The target is an N-acetyltransferase domain-containing protein.

Target sequence: MTDAAELIDNNFLRQFELKINDHLAKIEYSLQERKIFLTKLVIPDEINNEDFSKDFLALVFENIEERGLSVVPTSPEIAKFVRSNRKYKRMLPVGVRI

Starting minibinder sequence: NEDEKLEMIFKMMLAKMPAMEETIKQHKLSKDIEKLVEKFKENGKIFEKYFKKGDYRKAGDQYAIVYDFISNIRRALAQ

Backbone model:
Amino acid sequence: MTDAAELIDNNFLRQFELKINDHLAKIEYSLQERKIFLTKLVIPDEINNEDFSKDFLALVFENIEERGLSVVPTSPEIAKFVRSNRKYKRMLPVGVRI
Amino acid sequence: NEDEKLEMIFKMMLAKMPAMEETIKQHKLSKDIEKLVEKFKENGKIFEKYFKKGDYRKAGDQYAIVYDFISNIRRALAQ
Repeated sequence: MTDAAELIDNNFLRQFELKINDHLAKIEYSLQERKIFLTKLVIPDEINNEDFSKDFLALVFENIEERGLSVVPTSPEIAKFVRSNRKYKRMLPVGVRI
Repeated sequence: NEDEKLEMIFKMMLAKMPAMEETIKQHKLSKDIEKLVEKFKENGKIFEKYFKKGDYRKAGDQYAIVYDFISNIRRALAQ
């Protein structure tokens, strides 16, 4: 990401968005109480590489952390990201293991 | 017992989902509301899958997700 791409929280559609040129990456979510469920990671093939997905997920998790929400990754890809980036495990609700 | 209570709650959600679809049919939908409805249906299928498999922990997560989508769609339709 050479330009300052802005992370957008599209609250109406319940998704985080990151636009790179003509391509839209998104993370779909559901919010209930103080928990955010991350349900789906969608990255167009044209921009889908490991570095981009990790950077996008990090931006989203850091946004969630600043808001004081706990996170439940119900998507397998997002759960794998948490397992590989243990600093985010503290954001899981008590008793949730992935 | 706890599993019997959860089974009753999940069965009530299974009944609520087609009732919500009937409500949706009574409205003209914007493109954005159509996208919410698609997400509701997708997550509803995942909920049904885990409930039928007896995976009540995962069904419980999906219950909360589906419940939130129903609430959001109902709110959007009221505007």

Every structure here is predicted, and every outcome comes from comparing computed interfaces, with nothing measured.

## Trial 1: Four swaps along helix 3

We begin with binder Lys58 to Met, Asp61 to Glu, Gln62 to Phe and Phe69 to Glu. Lys58 has no steady partner, Asp61 rests on target Phe37, Gln62 grazes target Thr74, and Phe69 lies against target Arg14.

The variant scores far below the starting design, which remains our reference, the best design so far. It cannot be placed reliably on the target, so we have no new contacts to inspect and cannot single out a swap.

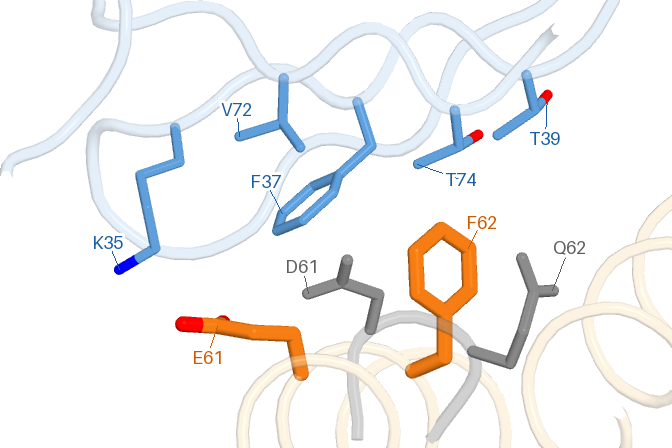
Binder Asp61 to Glu and Gln62 to Phe near target Phe37 and Thr74, with old side chains gray, new ones orange and target residues blue. Only one of the repeated predictions is pictured each time, with dashes for its possible hydrogen bonds; the discussion ignores those that don't recur across predictions.

## Trial 2: An amide at position 61

Now take just one swap, binder Asp61 to Asn, at the residue that leans on target Phe37.

The change is predicted to be neutral, and we do not keep it. Asn meets the same ring. The two side chains are nearly the same size, so the negative charge seems to matter little here.

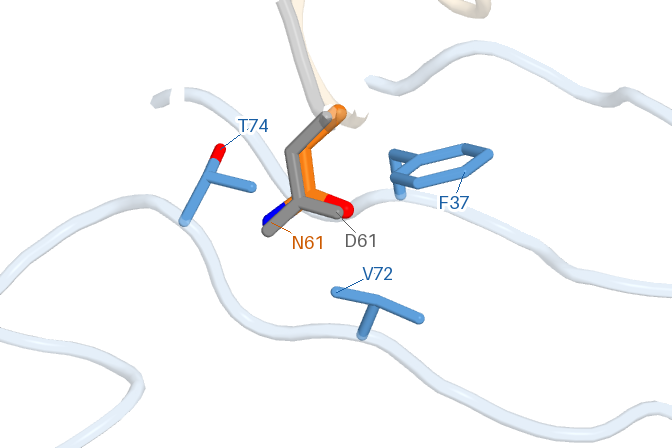
Binder Asp61 to Asn beside target Phe37, Val72 and Thr74.

## Trial 3: Isoleucine at position 32

Over on helix 2, binder Asp32 sits against target Phe12 and Leu13. The swap is Asp32 to Ile.

The result is a large predicted loss, with no dependable binding pose. You might expect those hydrophobic neighbours to welcome Ile, and the contacts do not explain the loss. Its branched shape may fit this part of the helix poorly.

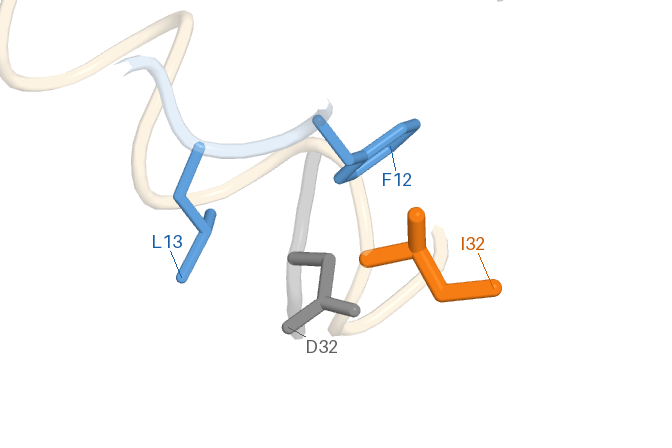
Binder Asp32 to Ile, overlaid on the earlier pose, near target Phe12 and Leu13.

## Trial 4: Both contact helices

Here we combine binder Lys39 to Arg, Glu42 to Arg, Ile65 to Val and Asp68 to Glu. Lys39 hydrogen-bonds to the target's Leu13 backbone and Gln15, and touches its Glu28. Glu42, also near that Glu28, forms a salt bridge with target Lys40. Ile65 nestles against target Ser30, Phe37 and Thr39, while Asp68 hydrogen-bonds to the same serine.

This set scores far below the reference, and its placement is uncertain. Three swaps look conservative, but they alter reach or bulk, and Arg42 could repel target Lys40. Any of them might contribute.

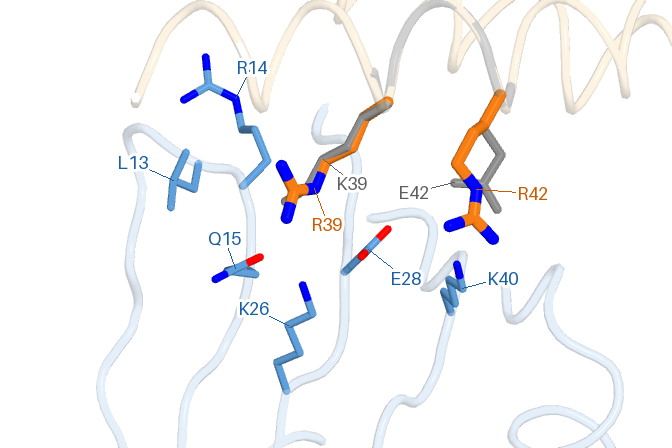
Binder Lys39 to Arg and Glu42 to Arg, overlaid on the earlier pose, near target Leu13, Gln15, Glu28 and Lys40.

## Trial 5: Back along helix 3

The binder swaps are Lys58 to Met, Asp61 to Asn, Gln62 to Tyr and Phe69 to Tyr. Recall that Lys58 has no regular contact, while the others meet target Phe37, Thr74 (lightly) and Arg14, respectively.

Together they bring a large predicted gain, and all four carry forward in the new reference. Tyr62 lies against target Thr74 and hydrogen-bonds to it, Met58 brushes that threonine, and Asn61 stays on target Phe37. Tyr69 keeps the contact with target Arg14 and adds a hydrogen bond to the backbone of target Tyr29.

Nearby, binder Ala64 now meets target Gln32, the backbone of binder Ile65 bonds to target Ser30, and binder Asn72 moves its hydrogen bond from the target's Arg14 to its Phe12 backbone. Tyrosine plausibly suits this surface by offering both a ring and a hydroxyl, though we cannot divide the credit among the swaps.

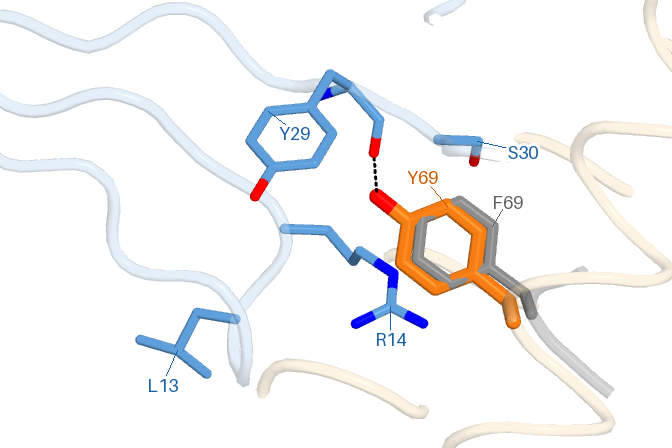
Binder Phe69 to Tyr beside target Arg14, Tyr29 and Ser30.

## Trial 6: Positions 32, 36, 62 and 67

Next come binder Asp32 to Pro, Leu36 to Gln, Tyr62 to His and Tyr67 to Ala. Asp32 and Leu36 cover target Phe12 and Leu13, Tyr62 bonds to target Thr74, and Tyr67 just reaches target Gln32.

The combination is predicted to be strongly deleterious, and no trustworthy pose emerges. Proline may disturb helix 2, and Gln puts a polar group against a hydrophobic patch, but neither effect is isolated.

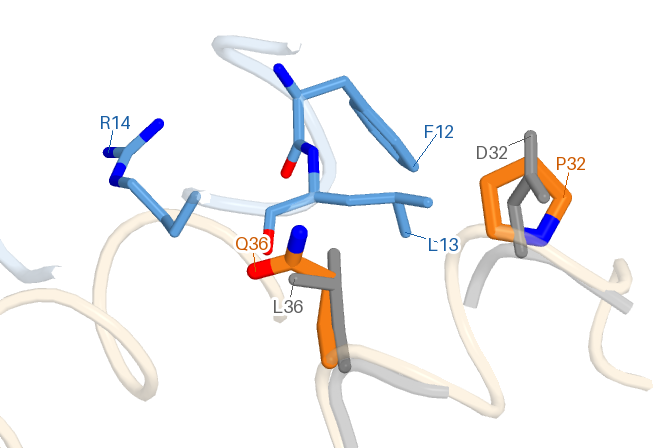
Binder Leu36 to Gln and Asp32 to Pro, overlaid on the earlier pose, near target Phe12 and Leu13.

## Trial 7: Alanine at position 53

Binder Lys53 to Ala trims a helix 2 residue that has no lasting contact with the target.

It scores about level with the reference and is not kept. Ala finds no partner either, which probably explains why so little changes.

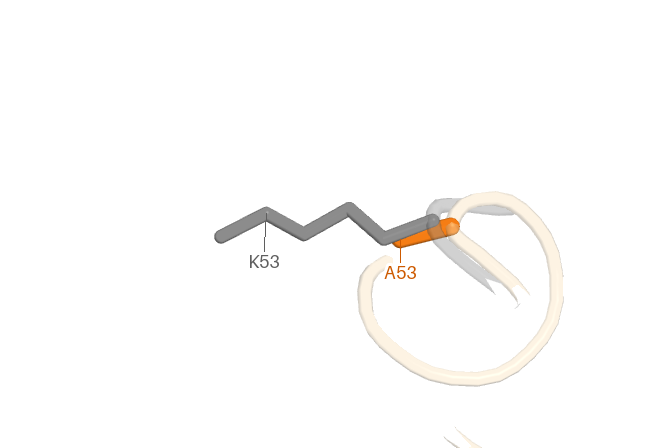
Binder Lys53 to Ala, with no target residue close enough to draw.

## Trial 8: Positions 39, 42, 61 and 68

Consider binder Lys39 to Phe, Glu42 to Asp, Asn61 to Trp and Asp68 to Val. Lys39 bonds to target Leu13 and Gln15, Glu42 pairs with target Lys40, and Asn61 touches target Phe37. In this reference, Asp68 forms a salt bridge with target Arg14 and bonds to the backbone of target Leu31.

We get a large predicted loss, with the binder's position unresolved. Phe and Val side chains cannot supply those polar links, and Trp may be too bulky, so there are several possible causes.

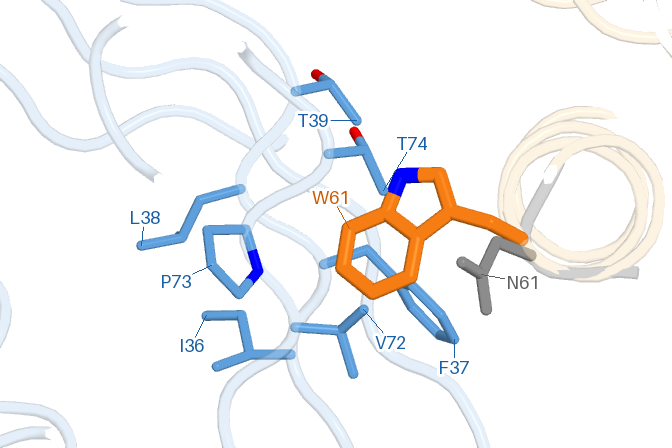
Binder Asn61 to Trp, overlaid on the earlier pose, near target Phe37, Val72 and Thr74.

## Trial 9: Alanine at position 69

Binder Tyr69 lies along target Arg14 and bonds to the backbone of target Tyr29. What happens with Tyr69 to Ala?

The design scores far below the reference. Ala makes no steady contact, and the backbone bond from binder Ile65 to target Ser30 disappears too. This suggests that the tyrosine anchors the interface, although removing ring and hydroxyl together cannot tell us their separate worth.

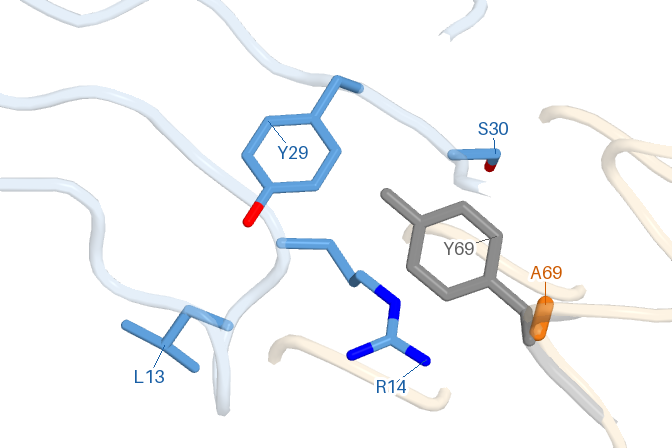
Binder Tyr69 to Ala beside target Arg14, Tyr29 and Ser30.

## Trial 10: Glutamate at position 61

We return to the binder residue resting on target Phe37, this time with Asn61 to Glu.

This swap is predicted to be strongly deleterious. Glu still touches the ring, so the contacts offer no explanation. Because Asp and Asn were interchangeable in the starting design, extra length is a likelier cause than charge alone.

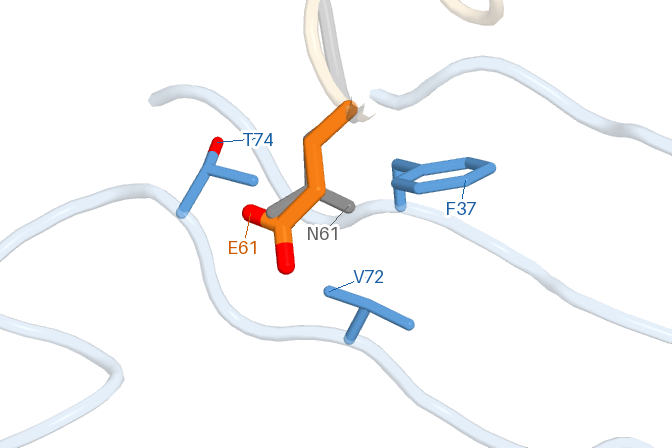
Binder Asn61 to Glu beside target Phe37, Val72 and Thr74.

## Trial 11: Positions 36, 39, 68 and 72

This trial makes binder Leu36 to Ile, Lys39 to Thr, Asp68 to Pro and Asn72 to Glu. Leu36 covers target Phe12 and Leu13, Lys39 bonds to target Leu13 and Gln15, and Asp68 engages target Arg14 and Leu31. Asn72 bonds to the target's Phe12 backbone and touches its Arg14.

The predicted loss is large, and we have no reliable pose. Proline within helix 3 is one suspect, and Thr is probably too short to replace the lysine's bonds.

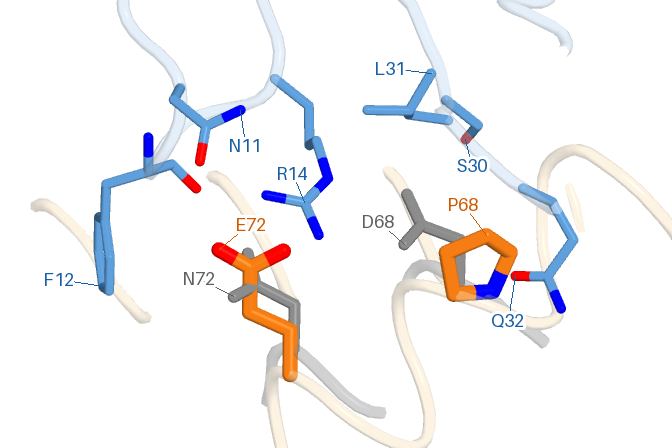
Binder Asp68 to Pro and Asn72 to Glu, overlaid on the earlier pose, near target Phe12, Arg14 and Leu31.

## Trial 12: Three charges and a ring

Now we have binder Lys39 to Glu, Asn43 to Lys, Arg57 to Glu and Tyr69 to Ile. Lys39 makes its hydrogen bonds beside target Glu28. Asn43 and Arg57 skim target Thr39 and Arg97, respectively, and Tyr69 engages target Arg14 and Tyr29.

The variant scores far below the reference and cannot be docked with confidence. Glu39 might repel target Glu28, and Ile lacks the tyrosine's ring and hydroxyl, but the other swaps could matter too.

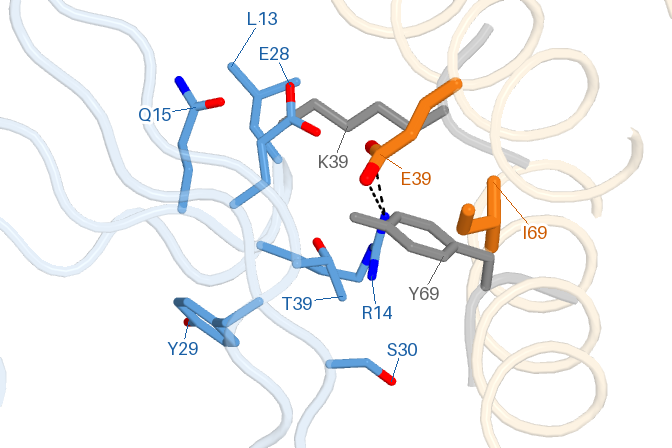
Binder Lys39 to Glu and Tyr69 to Ile near target Arg14, Gln15, Glu28 and Tyr29.

## Trial 13: Alanine at position 72

Binder Asn72 lies against target Arg14 and bonds to the backbone of target Phe12. What happens with Asn72 to Ala?

The swap is predicted to be beneficial, and this design becomes the reference. Ala only brushes target Arg14. Binder Ala64 trades its packing against target Gln32 for a backbone hydrogen bond to it, while the bonds from binder Ile65 to target Ser30 and binder Asp68 to target Leu31 are lost.

Those contacts do not readily explain a gain. Perhaps alanine, which favors helices, steadies helix 3 or gives it room to settle.

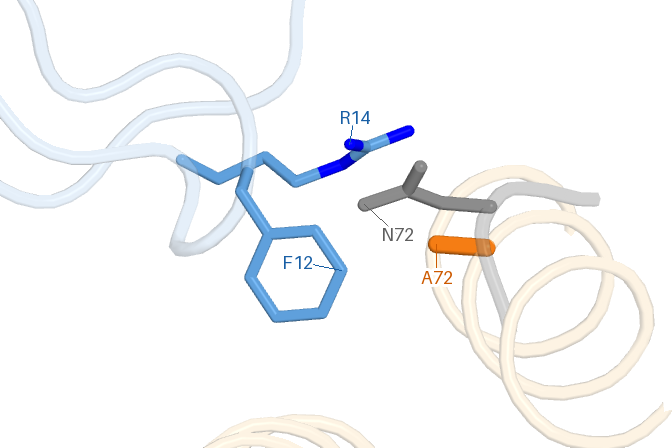
Binder Asn72 to Ala beside target Phe12 and Arg14.

## Trial 14: Rearranging the rings

Take binder Asn61 to Asp, Tyr62 to Gln, Ala64 to Phe and Tyr69 to Leu. Asn61 and Ala64 touch target Phe37, and Ala64 also bonds to target Gln32. Tyr62 holds target Thr74, while Tyr69 holds target Arg14 and Tyr29.

A large predicted loss follows. Asp61 keeps its contact and Phe64 rests on target Gln32, but Gln62 hardly reaches target Thr74, and Leu69 has no steady partner. Losing the tyrosines probably contributes, in line with Tyr69 to Ala.

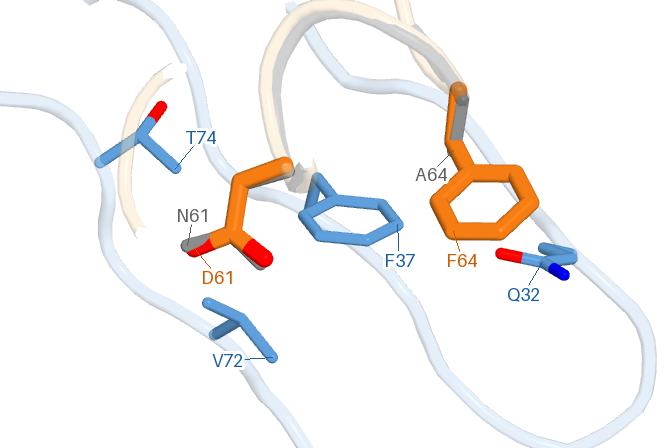
Binder Ala64 to Phe and Asn61 to Asp near target Gln32 and Phe37.

## Trial 15: A charge on helix 1

Binder Asp3 to Arg reverses the charge of a residue with no regular target contact.

The prediction is essentially unchanged, so the reference stands. Arg does not engage the target either, suggesting that charge here has little bearing on the interface.

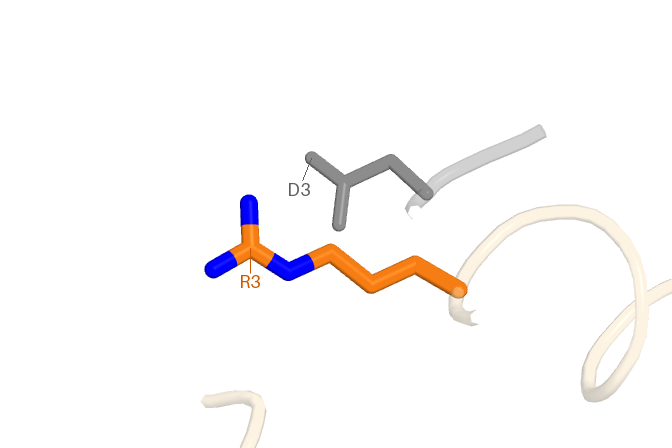
Binder Asp3 to Arg, with the old binder overlaid on the new pose and no target residue close enough to draw.

## Trial 16: Three acids and an alanine

The binder swaps are Asp32 to Leu, Glu42 to Arg, Asp68 to Asn and Ala72 to Leu. Asp32 touches target Phe12, Glu42 pairs with target Lys40, Asp68 links to target Arg14 and Ser30, and Ala72 grazes that arginine.

This design scores below the reference, and it adopts a different pose. Leu32 skims target Glu65, and Arg42 pairs with target Asp55. Asn68 bonds to the backbone of target Ala5 and Leu7, while Leu72 meets target Glu62, Asn63 and Glu66. Removing the original salt bridges may encourage the move, and the new contacts apparently do not compensate.

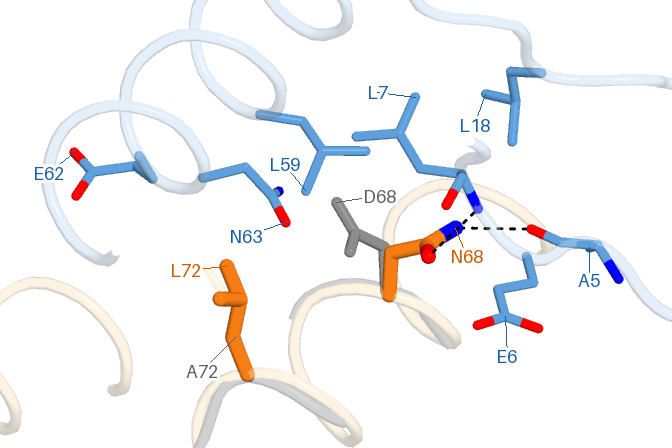
Binder Asp68 to Asn and Ala72 to Leu, with the old binder overlaid on the new pose, near target Ala5, Leu7, Glu62 and Asn63.

## Trial 17: Leucine at position 61

Binder Asn61 to Leu puts a hydrophobic side chain where the amide meets target Phe37.

It is predicted to be strongly deleterious. Leu makes only glancing contact with the ring, and binder Ala64 loses its own contact there. Taken with Glu, this suggests that the site suits a compact polar residue.

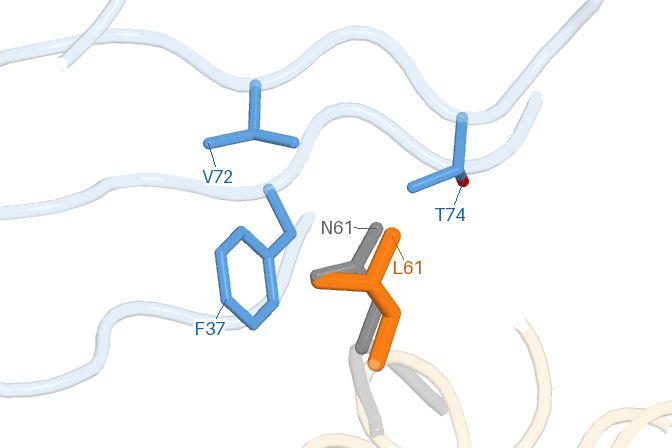
Binder Asn61 to Leu beside target Phe37, Val72 and Thr74.

## What this target wants

The best design overall comes from trial 13 and scores far above the start. It carries Lys58 to Met, Asp61 to Asn, Gln62 to Tyr, Phe69 to Tyr and Asn72 to Ala.

Final sequence: NEDEKLEMIFKMMLAKMPAMEETIKQHKLSKDIEKLVEKFKENGKIFEKYFKKGDYRMAGNYYAIVYDYISAIRRALAQ

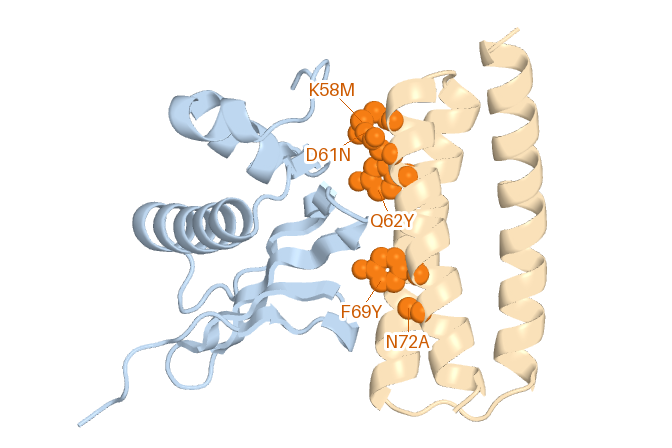
The whole final complex, with the target pale blue, the binder pale orange and side chains that differ from the start as orange spheres.

On binder helix 3, the predictions favor Tyr69, with its ring against target Arg14 and a hydrogen bond to the backbone of target Tyr29. Against target Phe37, they favor a short polar residue at binder position 61, Asn or Asp. At binder position 72 they prefer Ala to Asn, despite the lost hydrogen bond.

Binder Tyr62 and Met58 cover target Thr74, binder Ile65 supplies hydrophobic packing against target Ser30, Phe37 and Thr39, and binder Asp68 offers an acid to target Arg14. On helix 2, binder Leu36 covers target Phe12 and Leu13, binder Lys39 reaches hydrogen-bond partners at target Leu13 and Gln15, and binder Glu42 pairs with target Lys40. These positions were changed only in groups, so their individual importance is less certain.

The predictions argue against Glu or Leu at binder position 61, Ala at 69, and Ile in place of Asp32. More tentatively, they disfavor prolines in the contact helices and reversed charges at binder positions 39 and 42, while the swaps away from the interface make little difference. Even beside this target's hydrophobic residues, they can favor a small polar side chain over a more hydrophobic one.